Side-chain swaps in a minibinder against the flagellar protein FliT

The starting design is a 93-residue minibinder that sits against the flagellar protein FliT from Planococcus by pairing one of its strands with a strand of the target. All structures and binding outcomes described here come from computation rather than measurement.

Target sequence: MNDGMIAYLLKSEVAKLGEEQRQLYRFIIELEDALAEQADTVEEFRRLLVLHSPFEQAAYCFNRSLKEIATMMQQIEAELGDKIEARRERAKWLDYTDRFAGEAGQEDKQLFLFISE

Starting design: SPLEKLQKLIAKLKFEDADKFDDETKKAIVDYFKAVESDNPVQGLPLITDEGDVVVIFKGEKGKAKNFDSAMDTIKENDPDNFDEDMKSIEKN

This is the structural model for those sequences.
Amino acid sequence: MNDGMIAYLLKSEVAKLGEEQRQLYRFIIELEDALAEQADTVEEFRRLLVLHSPFEQAAYCFNRSLKEIATMMQQIEAELGDKIEARRERAKWLDYTDRFAGEAGQEDKQLFLFISE
Amino acid sequence: SPLEKLQKLIAKLKFEDADKFDDETKKAIVDYFKAVESDNPVQGLPLITDEGDVVVIFKGEKGKAKNFDSAMDTIKENDPDNFDEDMKSIEKN
């Protein structure tokens, strides 16, 4: 199960990628997700990945060599990972319950703010 | 609307000033959550500032939101479709 914060930040960082990088990443991920939806087991998923070869399909669609696609994806994933980790470390979780206190019917409630730069 | 008013106030929020909500913003938060009253143990409202910072406001029952992940888990268990739709509105693409 993906960490909810990491999934949230990943969507944000993918949107910030350069156009070709974003298109490539989404192409591969969307294909992999489609194959995962077809698969009932991890073994079947791996077989579908070998059979359909998402990196080879991307090489064809983006008019690049397989090596170029692999290098680009490695670089994209490294950049996403670095930025997500940095944002996770800087993110603030603030307890605003006291600023919410005094409202009728809210004495058993808490108020929190999450903010990520 | 309560949501639109809150969105405008949060849009101007700067990351460095996140701990300095004024009374107008506090009131807008209260008004929003009163308007969307729910039986869910935790409610979340995702927003984006003008600078592109991600802000999520969580209202929850005491002890049900210890951190971001626990709040998200509780929301997903009780109202997954609504939160996923809100998340899509944050994504630009």
């Amino acid at each position: 199960m993906n960490d909810g914060m990491i999934a949230y930040l990943l969507k944000s960082e993918v949107a910030k990628l350069g156009e070709e990088q974003r298109q490539l990443y989404r192409f591969i991920i969307e294909l992999e997700d489609a194959l995962a939806e077809q698969a009932d087991t991890v073994e079947e998923f791996r077989r579908l990945l070998v059979l359909h070869s998402p990196f080879e399909q991307a090489a064809y669609c983006f008019n690049r060599s397989l090596k170029e696609i692999a290098t680009m994806m490695q670089q994209i994933e490294a950049e996403l990972g670095d930025k997500i980790e940095a944002r996770r470390e800087r993110a603030k979780w603030l307890d605003y319950t006291d600023r919410f206190a005094g409202e009728a019917g809210q004495e058993d409630k808490q108020l929190f703010l999450f903010i990520s730069e | 609307s309560p949501l639109e008013k809150l969105q405008k106030l949060i849009a101007k929020l700067k990351f460095e000033d996140a701990d300095k909500f004024d009374d107008e913003t506090k009131k807008a938060i209260v008004d929003y959550f009163k308007a969307v009253e729910s039986d869910n143990p935790v409610q979340g409202l995702p927003l984006i500032t003008d600078e592109g910072d991600v802000v999520v406001i969580f209202k929850g029952e005491k002890g049900k939101a210890k951190n971001f992940d626990s709040a998200m888990d509780t929301i997903k268990e009780n109202d997954p479709d609504n939160f996923d739709e809100d998340m899509k509105s944050i994504e630009k693409n």

Along the binder's second strand, V54, V56, F58 and G60 make backbone hydrogen bonds to target S116, F114, F112 and Q110. On one side of this pairing, a binder loop carrying F15, A18 and F21 covers target K92, Y96, L113 and I115, and the second helix meets target R99 and F100. On the other, the binder's third and fourth helices bring F68, M87 and I90 against target Y8. Each variant is built on the current lead, the best design so far, and compared with it.

1. If the binder undergoes P46→V and K62→S, its complex with the target is predicted to form far less readily. In the starting design, binder P46 only grazes target Y8, while K62 makes a backbone hydrogen bond to target D108 and rests against Q110. The variant cannot be placed reliably on the target, so the cause stays unclear, and neither swap is kept.

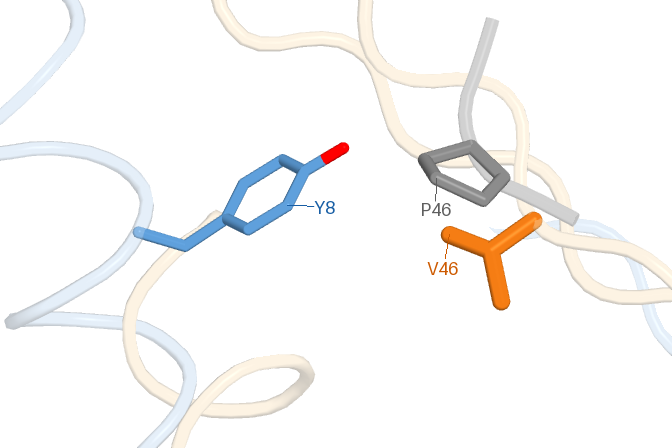
Binder P46→V beside target Y8, with the variant laid onto the earlier pose, the old side chain in gray, the new in orange and the target in blue. Dashes in these pictures mark polar contacts in a single prediction; the discussion ignores those that don't recur across predictions.

2. The swap F58→Y is predicted to reduce affinity. Binder F58 lies against target W93 while its backbone pairs with F112. Tyrosine adds only a hydroxyl, which may be costly to bury in such nonpolar surroundings, though there is no dependable model of the new complex to check this against. Phenylalanine stays.

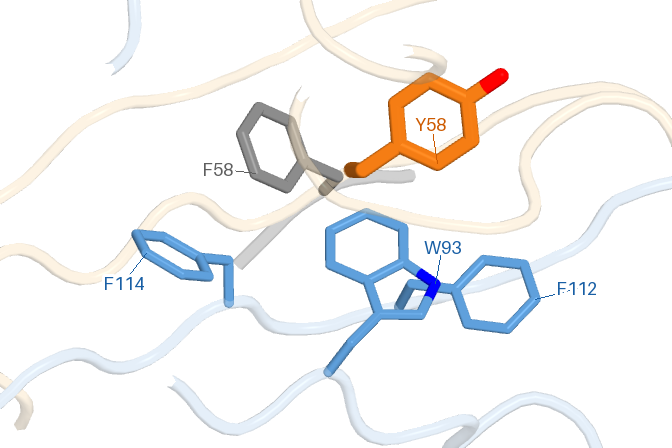
Binder F58→Y among target W93, F112 and F114.

3. Together, F21→Y and K64→S render the binder less sticky toward the target in the prediction. Binder F21 sits on target Y96 and L113, whereas K64, in another loop, just brushes Q110. A hydroxyl in the hydrophobic contact is a plausible culprit, but the swaps are not separated and the variant's placement is uncertain. Both are dropped.

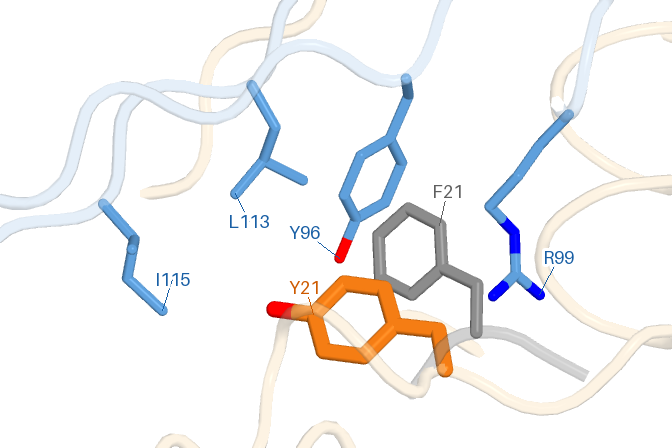
Binder F21→Y near target Y96, R99, L113 and I115, with the variant laid onto the earlier pose.

4. Carrying A18→E and P46→W, the binder is expected to interact far more weakly than the current lead. Binder A18 tucks against target I115 and hydrogen bonds through its backbone to Y96; P46, on the binder's first strand, hardly reaches target Y8. No trustworthy pose emerges. Added charge, added bulk or the loss of proline's rigidity could each be responsible, and the starting design remains the lead.

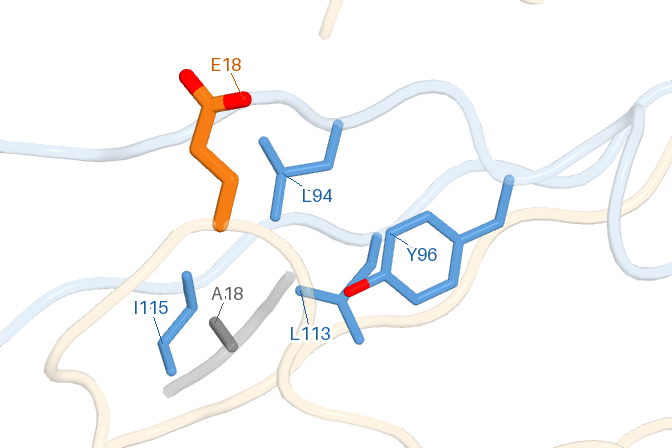
Binder A18→E near target L94, Y96, L113 and I115, with the variant superposed on the earlier pose.

5. Introducing K26→I into the binder raises its predicted affinity. The lysine, on the second helix, lies along target R99 and F100 and hydrogen bonds to the R99 backbone; isoleucine instead contacts Y96 and R99. Nearby, binder K20 and F21 gain backbone hydrogen bonds to target Y96 and binder D19 reaches L94, although binder K62 loses its bond to D108. A nonpolar side chain probably helps seat the loop around target Y96. This becomes the current lead.

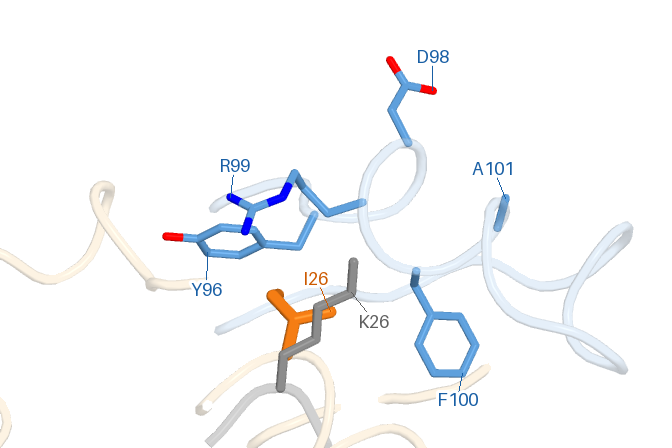
Binder K26→I with target Y96, R99 and F100.

6. In the I90→A variant, computed recognition of the target is about equal to that of the current lead. Binder I90, on the fourth helix, touches target Y8, K11 and S12. Alanine keeps no steady contact, and binder M87 also lets go of K11. Those contacts apparently contribute little here, but with no gain, I90 stays.

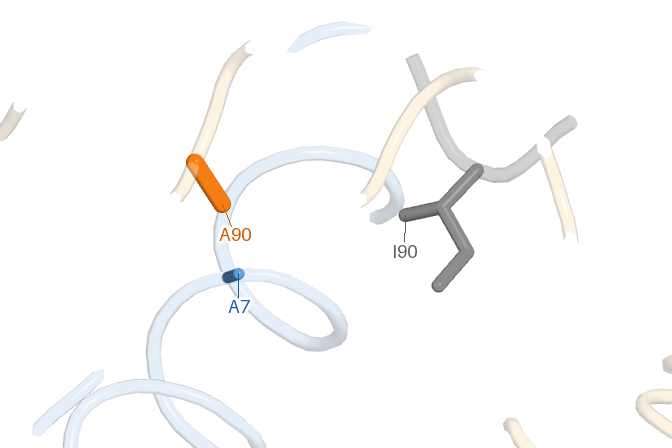
Binder I90→A near target A7, with the old binder laid onto the new pose.

7. With V56→I, the complex is predicted to form about as readily. Both binder residues keep the backbone pairing and side-chain contact with target F114, but isoleucine loses Y8. Elsewhere, binder I57 gains target L111 and binder M87 loses K11. Either beta-branched residue seems to suit this strand, and valine is retained.

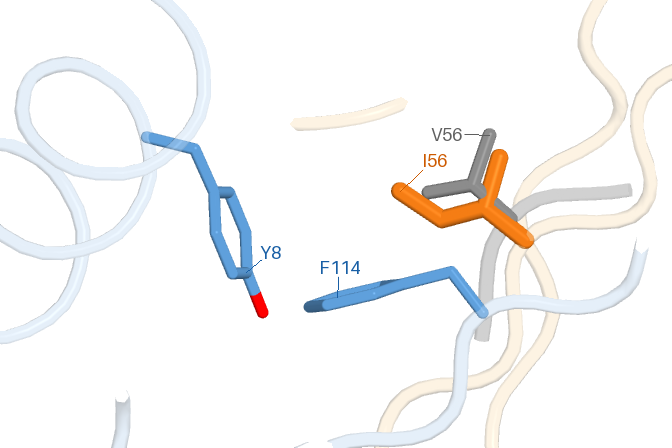
Binder V56→I with target Y8 and F114.

8. The swap I26→F is affinity-neutral in the prediction. The ring keeps target Y96 and R99 and extends to F100 and L111, but binder K20 and F21 lose their backbone hydrogen bonds to Y96. Wider packing may be offset by a less well seated loop. The lead keeps I26.

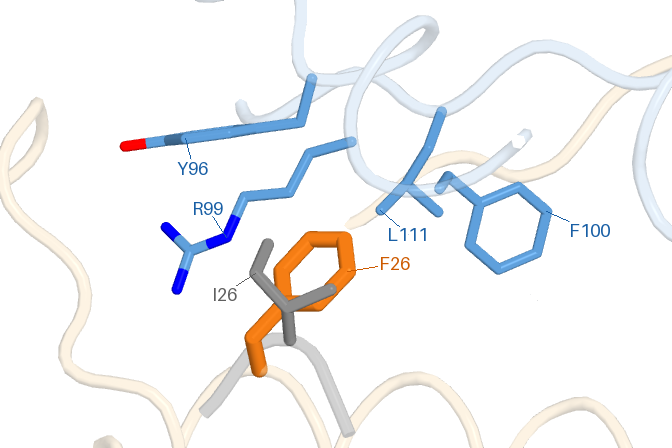
Binder I26→F among target Y96, R99, F100 and L111.

9. The pair F15→A and D53→S makes the modelled binder far less sticky. Binder F15 spreads across target K92, I115, S116 and E117; alanine retains only the E117 contact and the backbone hydrogen bond to K92. Binder D53 rests on target I115 and E117, whereas serine merely skims S116 and E117. Both swaps uncover the target's C-terminal end, which probably explains the loss, and neither is kept.

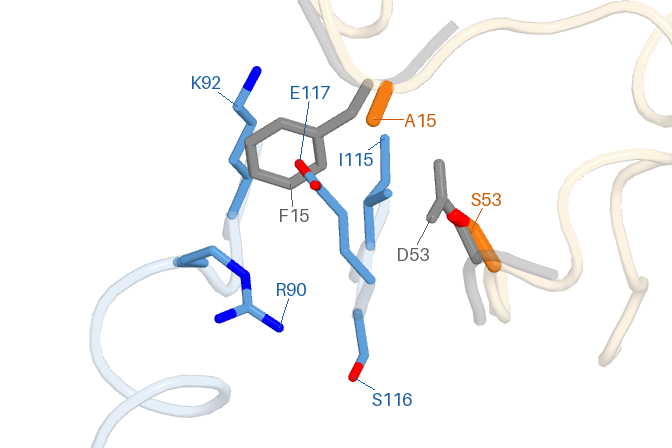
Binder F15→A and D53→S with target K92, I115, S116 and E117.

10. Carrying F15→Y and G63→E, the binder has a weaker predicted interaction than the current lead. Tyrosine preserves most of the ring's contacts and adds a hydrogen bond to the backbone of target R90. Glutamate loses the backbone hydrogen bond that binder G63 makes to target Q110. That loop may need glycine's conformational freedom, but a cost from tyrosine cannot be excluded. The lead is unchanged.

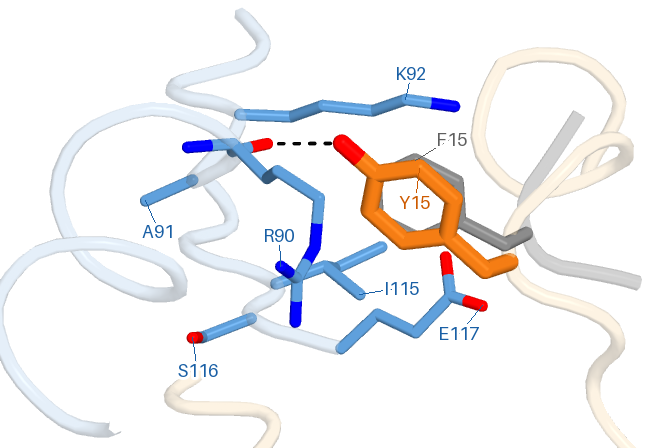
Binder F15→Y with target R90, K92, I115 and E117.

11. In the F15→E variant, predicted recognition is far poorer than in the current lead. Binder F15 normally covers target K92 and I115 through E117, and with glutamate the complex has no reliable pose. This single swap suggests that the site needs a broad nonpolar face, which a carboxylate cannot supply even with a target lysine nearby. F15 stays.

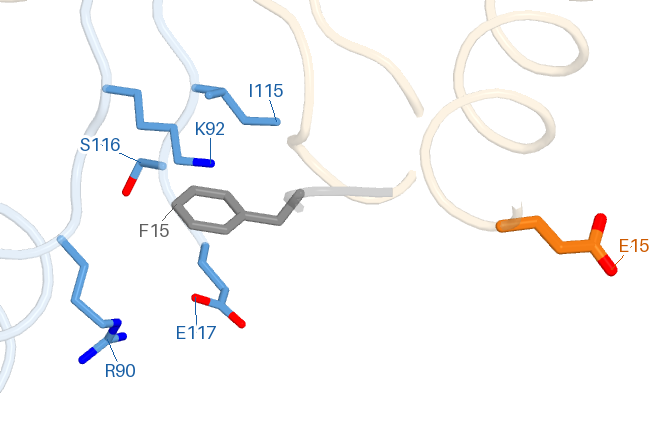
Binder F15→E near target R90, K92, I115 and E117, with the variant laid onto the earlier pose.

12. Introducing F21→L and V54→Q raises the binder's computed affinity. Leucine keeps the backbone hydrogen bonds to target Y96 and R99 and still leans on Y96, though no longer on L113. Glutamine preserves the strand pairing with target S116 and trades valine's Y8 contact for hydrogen bonds to S12 and R87. An amide long enough to reach these polar groups is a likely benefit, although leucine may contribute. Both swaps pass into the new lead.

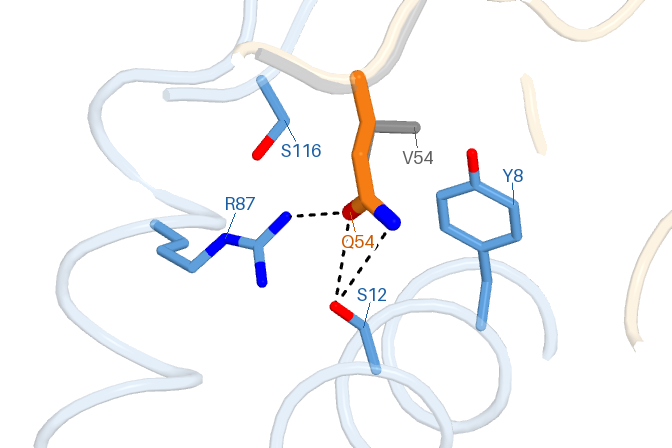
Binder V54→Q with target Y8, S12, R87 and S116.

13. If the binder takes on A18→Y and I57→F, the complex is expected to form less readily. Tyrosine finds no partners beyond alanine's, target Y96 and I115, while binder position 57 shifts from target L111 to L113. Binder D19, F33 and D53 lose their respective contacts with target L94, L111 and I115, as though the added bulk pushes neighbours away. Both swaps are dropped.

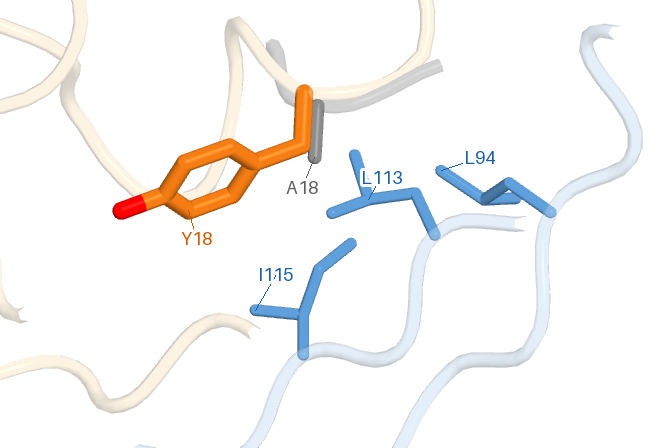
Binder A18→Y with target L94, L113 and I115.

14. The combination of D86→I and I90→Y is predicted to enhance affinity. On the binder's fourth helix, D86 has no lasting target contact, but isoleucine reaches target Y8. Position 90 leaves Y8, and its tyrosine lies along target K11, S12 and A15. Binder Q54 also gains a hydrogen bond to Y8, while binder V56 loses its packing against F114. The pair appears to cover the target helix more fully, and both enter the current lead.

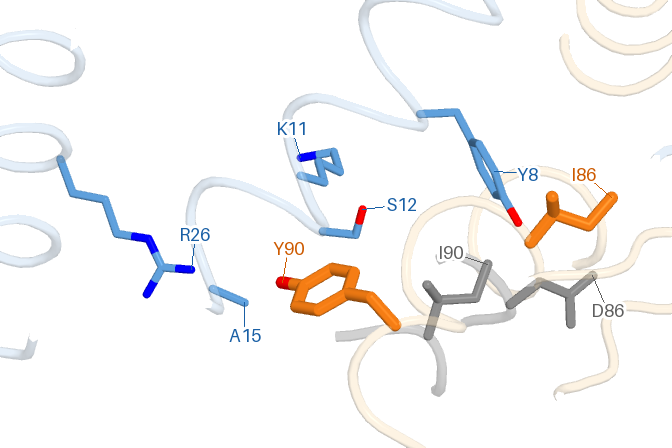
Binder D86→I and I90→Y with target Y8, K11, S12 and A15.

15. The swaps V30→S and E61→P leave the modelled binder about as sticky as before. Binder V30 touches target F100, E103 and A104; serine keeps E103 and hydrogen bonds to Q106. Binder I26 picks up target F100, perhaps compensating. At binder position 61, either residue only brushes target D108 through Q110. Neither swap is carried forward.

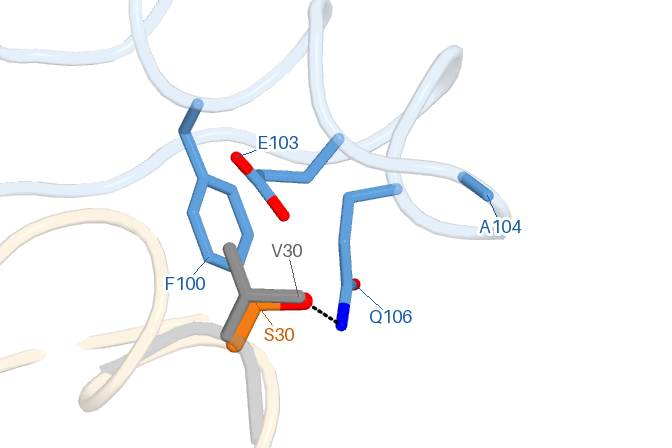
Binder V30→S with target F100, E103, A104 and Q106.

16. With Q54→V and K64→Q, the binder's computed interaction is weaker than that of the current lead. Valine keeps the backbone pairing but gives up hydrogen bonds to target Y8, S12 and R87, and binder V56 and I86 lose contact with Y8. Binder position 64 stays at the fringe of target Q110. This points to the value of Q54 without fully isolating it, and the lead stands.

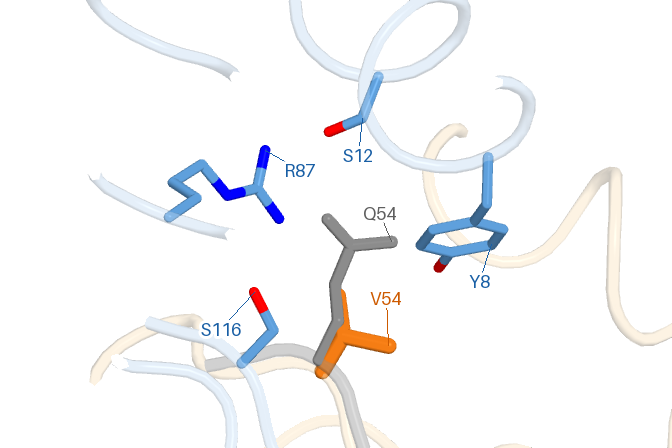
Binder Q54→V with target Y8, S12, R87 and S116.

17. In the D19→V variant, predicted recognition roughly matches the current lead's. Binder D19 contacts target L94 and makes a backbone hydrogen bond to Y96; valine rests on K92 instead. Binder F15 and K20 also lose backbone hydrogen bonds, while binder K34 gains a salt bridge to target E103. These changes may balance, though the contacts give no clear explanation. D19 is retained.

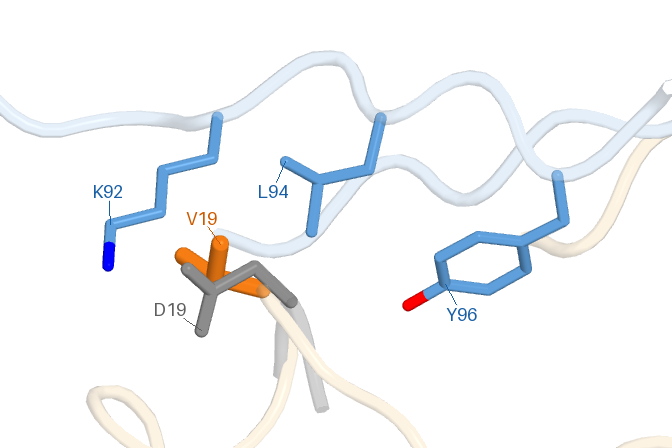
Binder D19→V with target K92, L94 and Y96.

18. Introducing F68→N and A71→I lowers predicted affinity sharply. Binder F68, on the third helix, nestles among target G4, M5, Y8, W93 and F114, whereas asparagine scarcely reaches target N2. Isoleucine meets target W93 more fully than alanine does. Emptying the largely hydrophobic site around the ring is the likeliest cause, although crowding by isoleucine could add to it. Neither swap is kept.

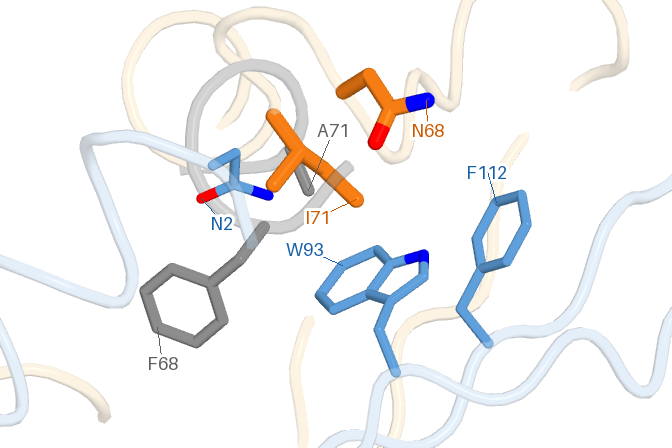
Binder F68→N and A71→I near target N2, W93 and F112, with the old binder laid onto the new pose.

19. If the binder undergoes L13→K and F58→I, the complex is predicted to form less readily. Lysine loses leucine's marginal contact with target I115. Isoleucine keeps target W93 and the backbone pairing, and adds packing against F112. The telling change may be indirect: binder F15, close to the new lysine, loses its packing against target R90, K92 and S116. Either swap could be responsible, and both are dropped.

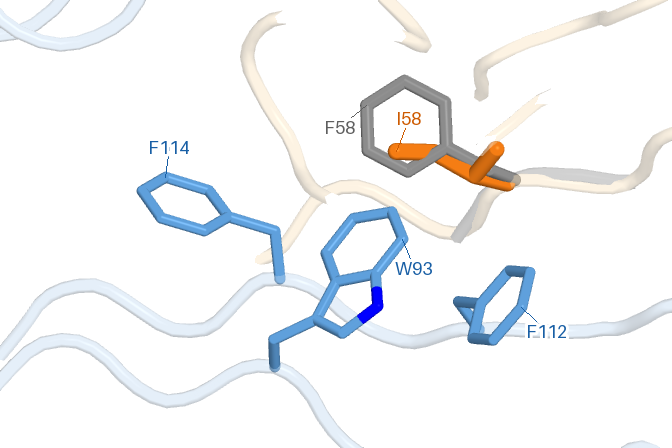
Binder F58→I with target W93, F112 and F114.

The best design overall is variant 14, which carries F21→L, K26→I, V54→Q, D86→I and I90→Y. It is predicted to bind far better than the starting design, and its interface is modelled with confidence.

Final design: SPLEKLQKLIAKLKFEDADKLDDETIKAIVDYFKAVESDNPVQGLPLITDEGDQVVIFKGEKGKAKNFDSAMDTIKENDPDNFDEIMKSYEKN

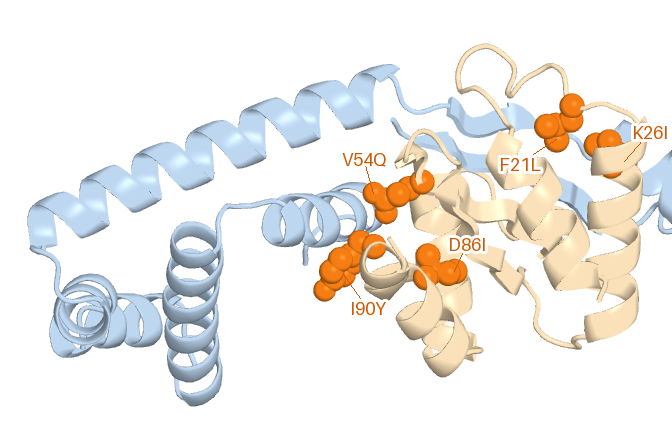
The whole final complex, with the target in pale blue, the binder in pale orange and the side chains that differ from the start as orange spheres.

For this target, the predictions favor a binder strand that pairs with target Q110 through S116 and is flanked by aromatic anchors. Binder F15 covers target K92 and the C-terminal residues, F58 meets target W93, and F68 fills the space between target Y8, W93 and F114. Valine or isoleucine serves at binder position 56.

Around that core, the predictions favor a hydrophobic residue at binder position 26, against target Y96 and R99, and glutamine at 54, within hydrogen-bonding reach of target Y8, S12 and R87. Leucine at binder position 21 accompanies that glutamine, and binder I86 and Y90 are favored as a pair along the target's N-terminal helix. Binder positions 19, 30 and 61 tolerate the swaps tried.

The clearest things to avoid, by prediction, are an acidic residue at binder position 15 and a tyrosine at 58. Paired swaps argue, less directly, against removing the rings at 15 or 68, enlarging A18, or replacing P46 or G63.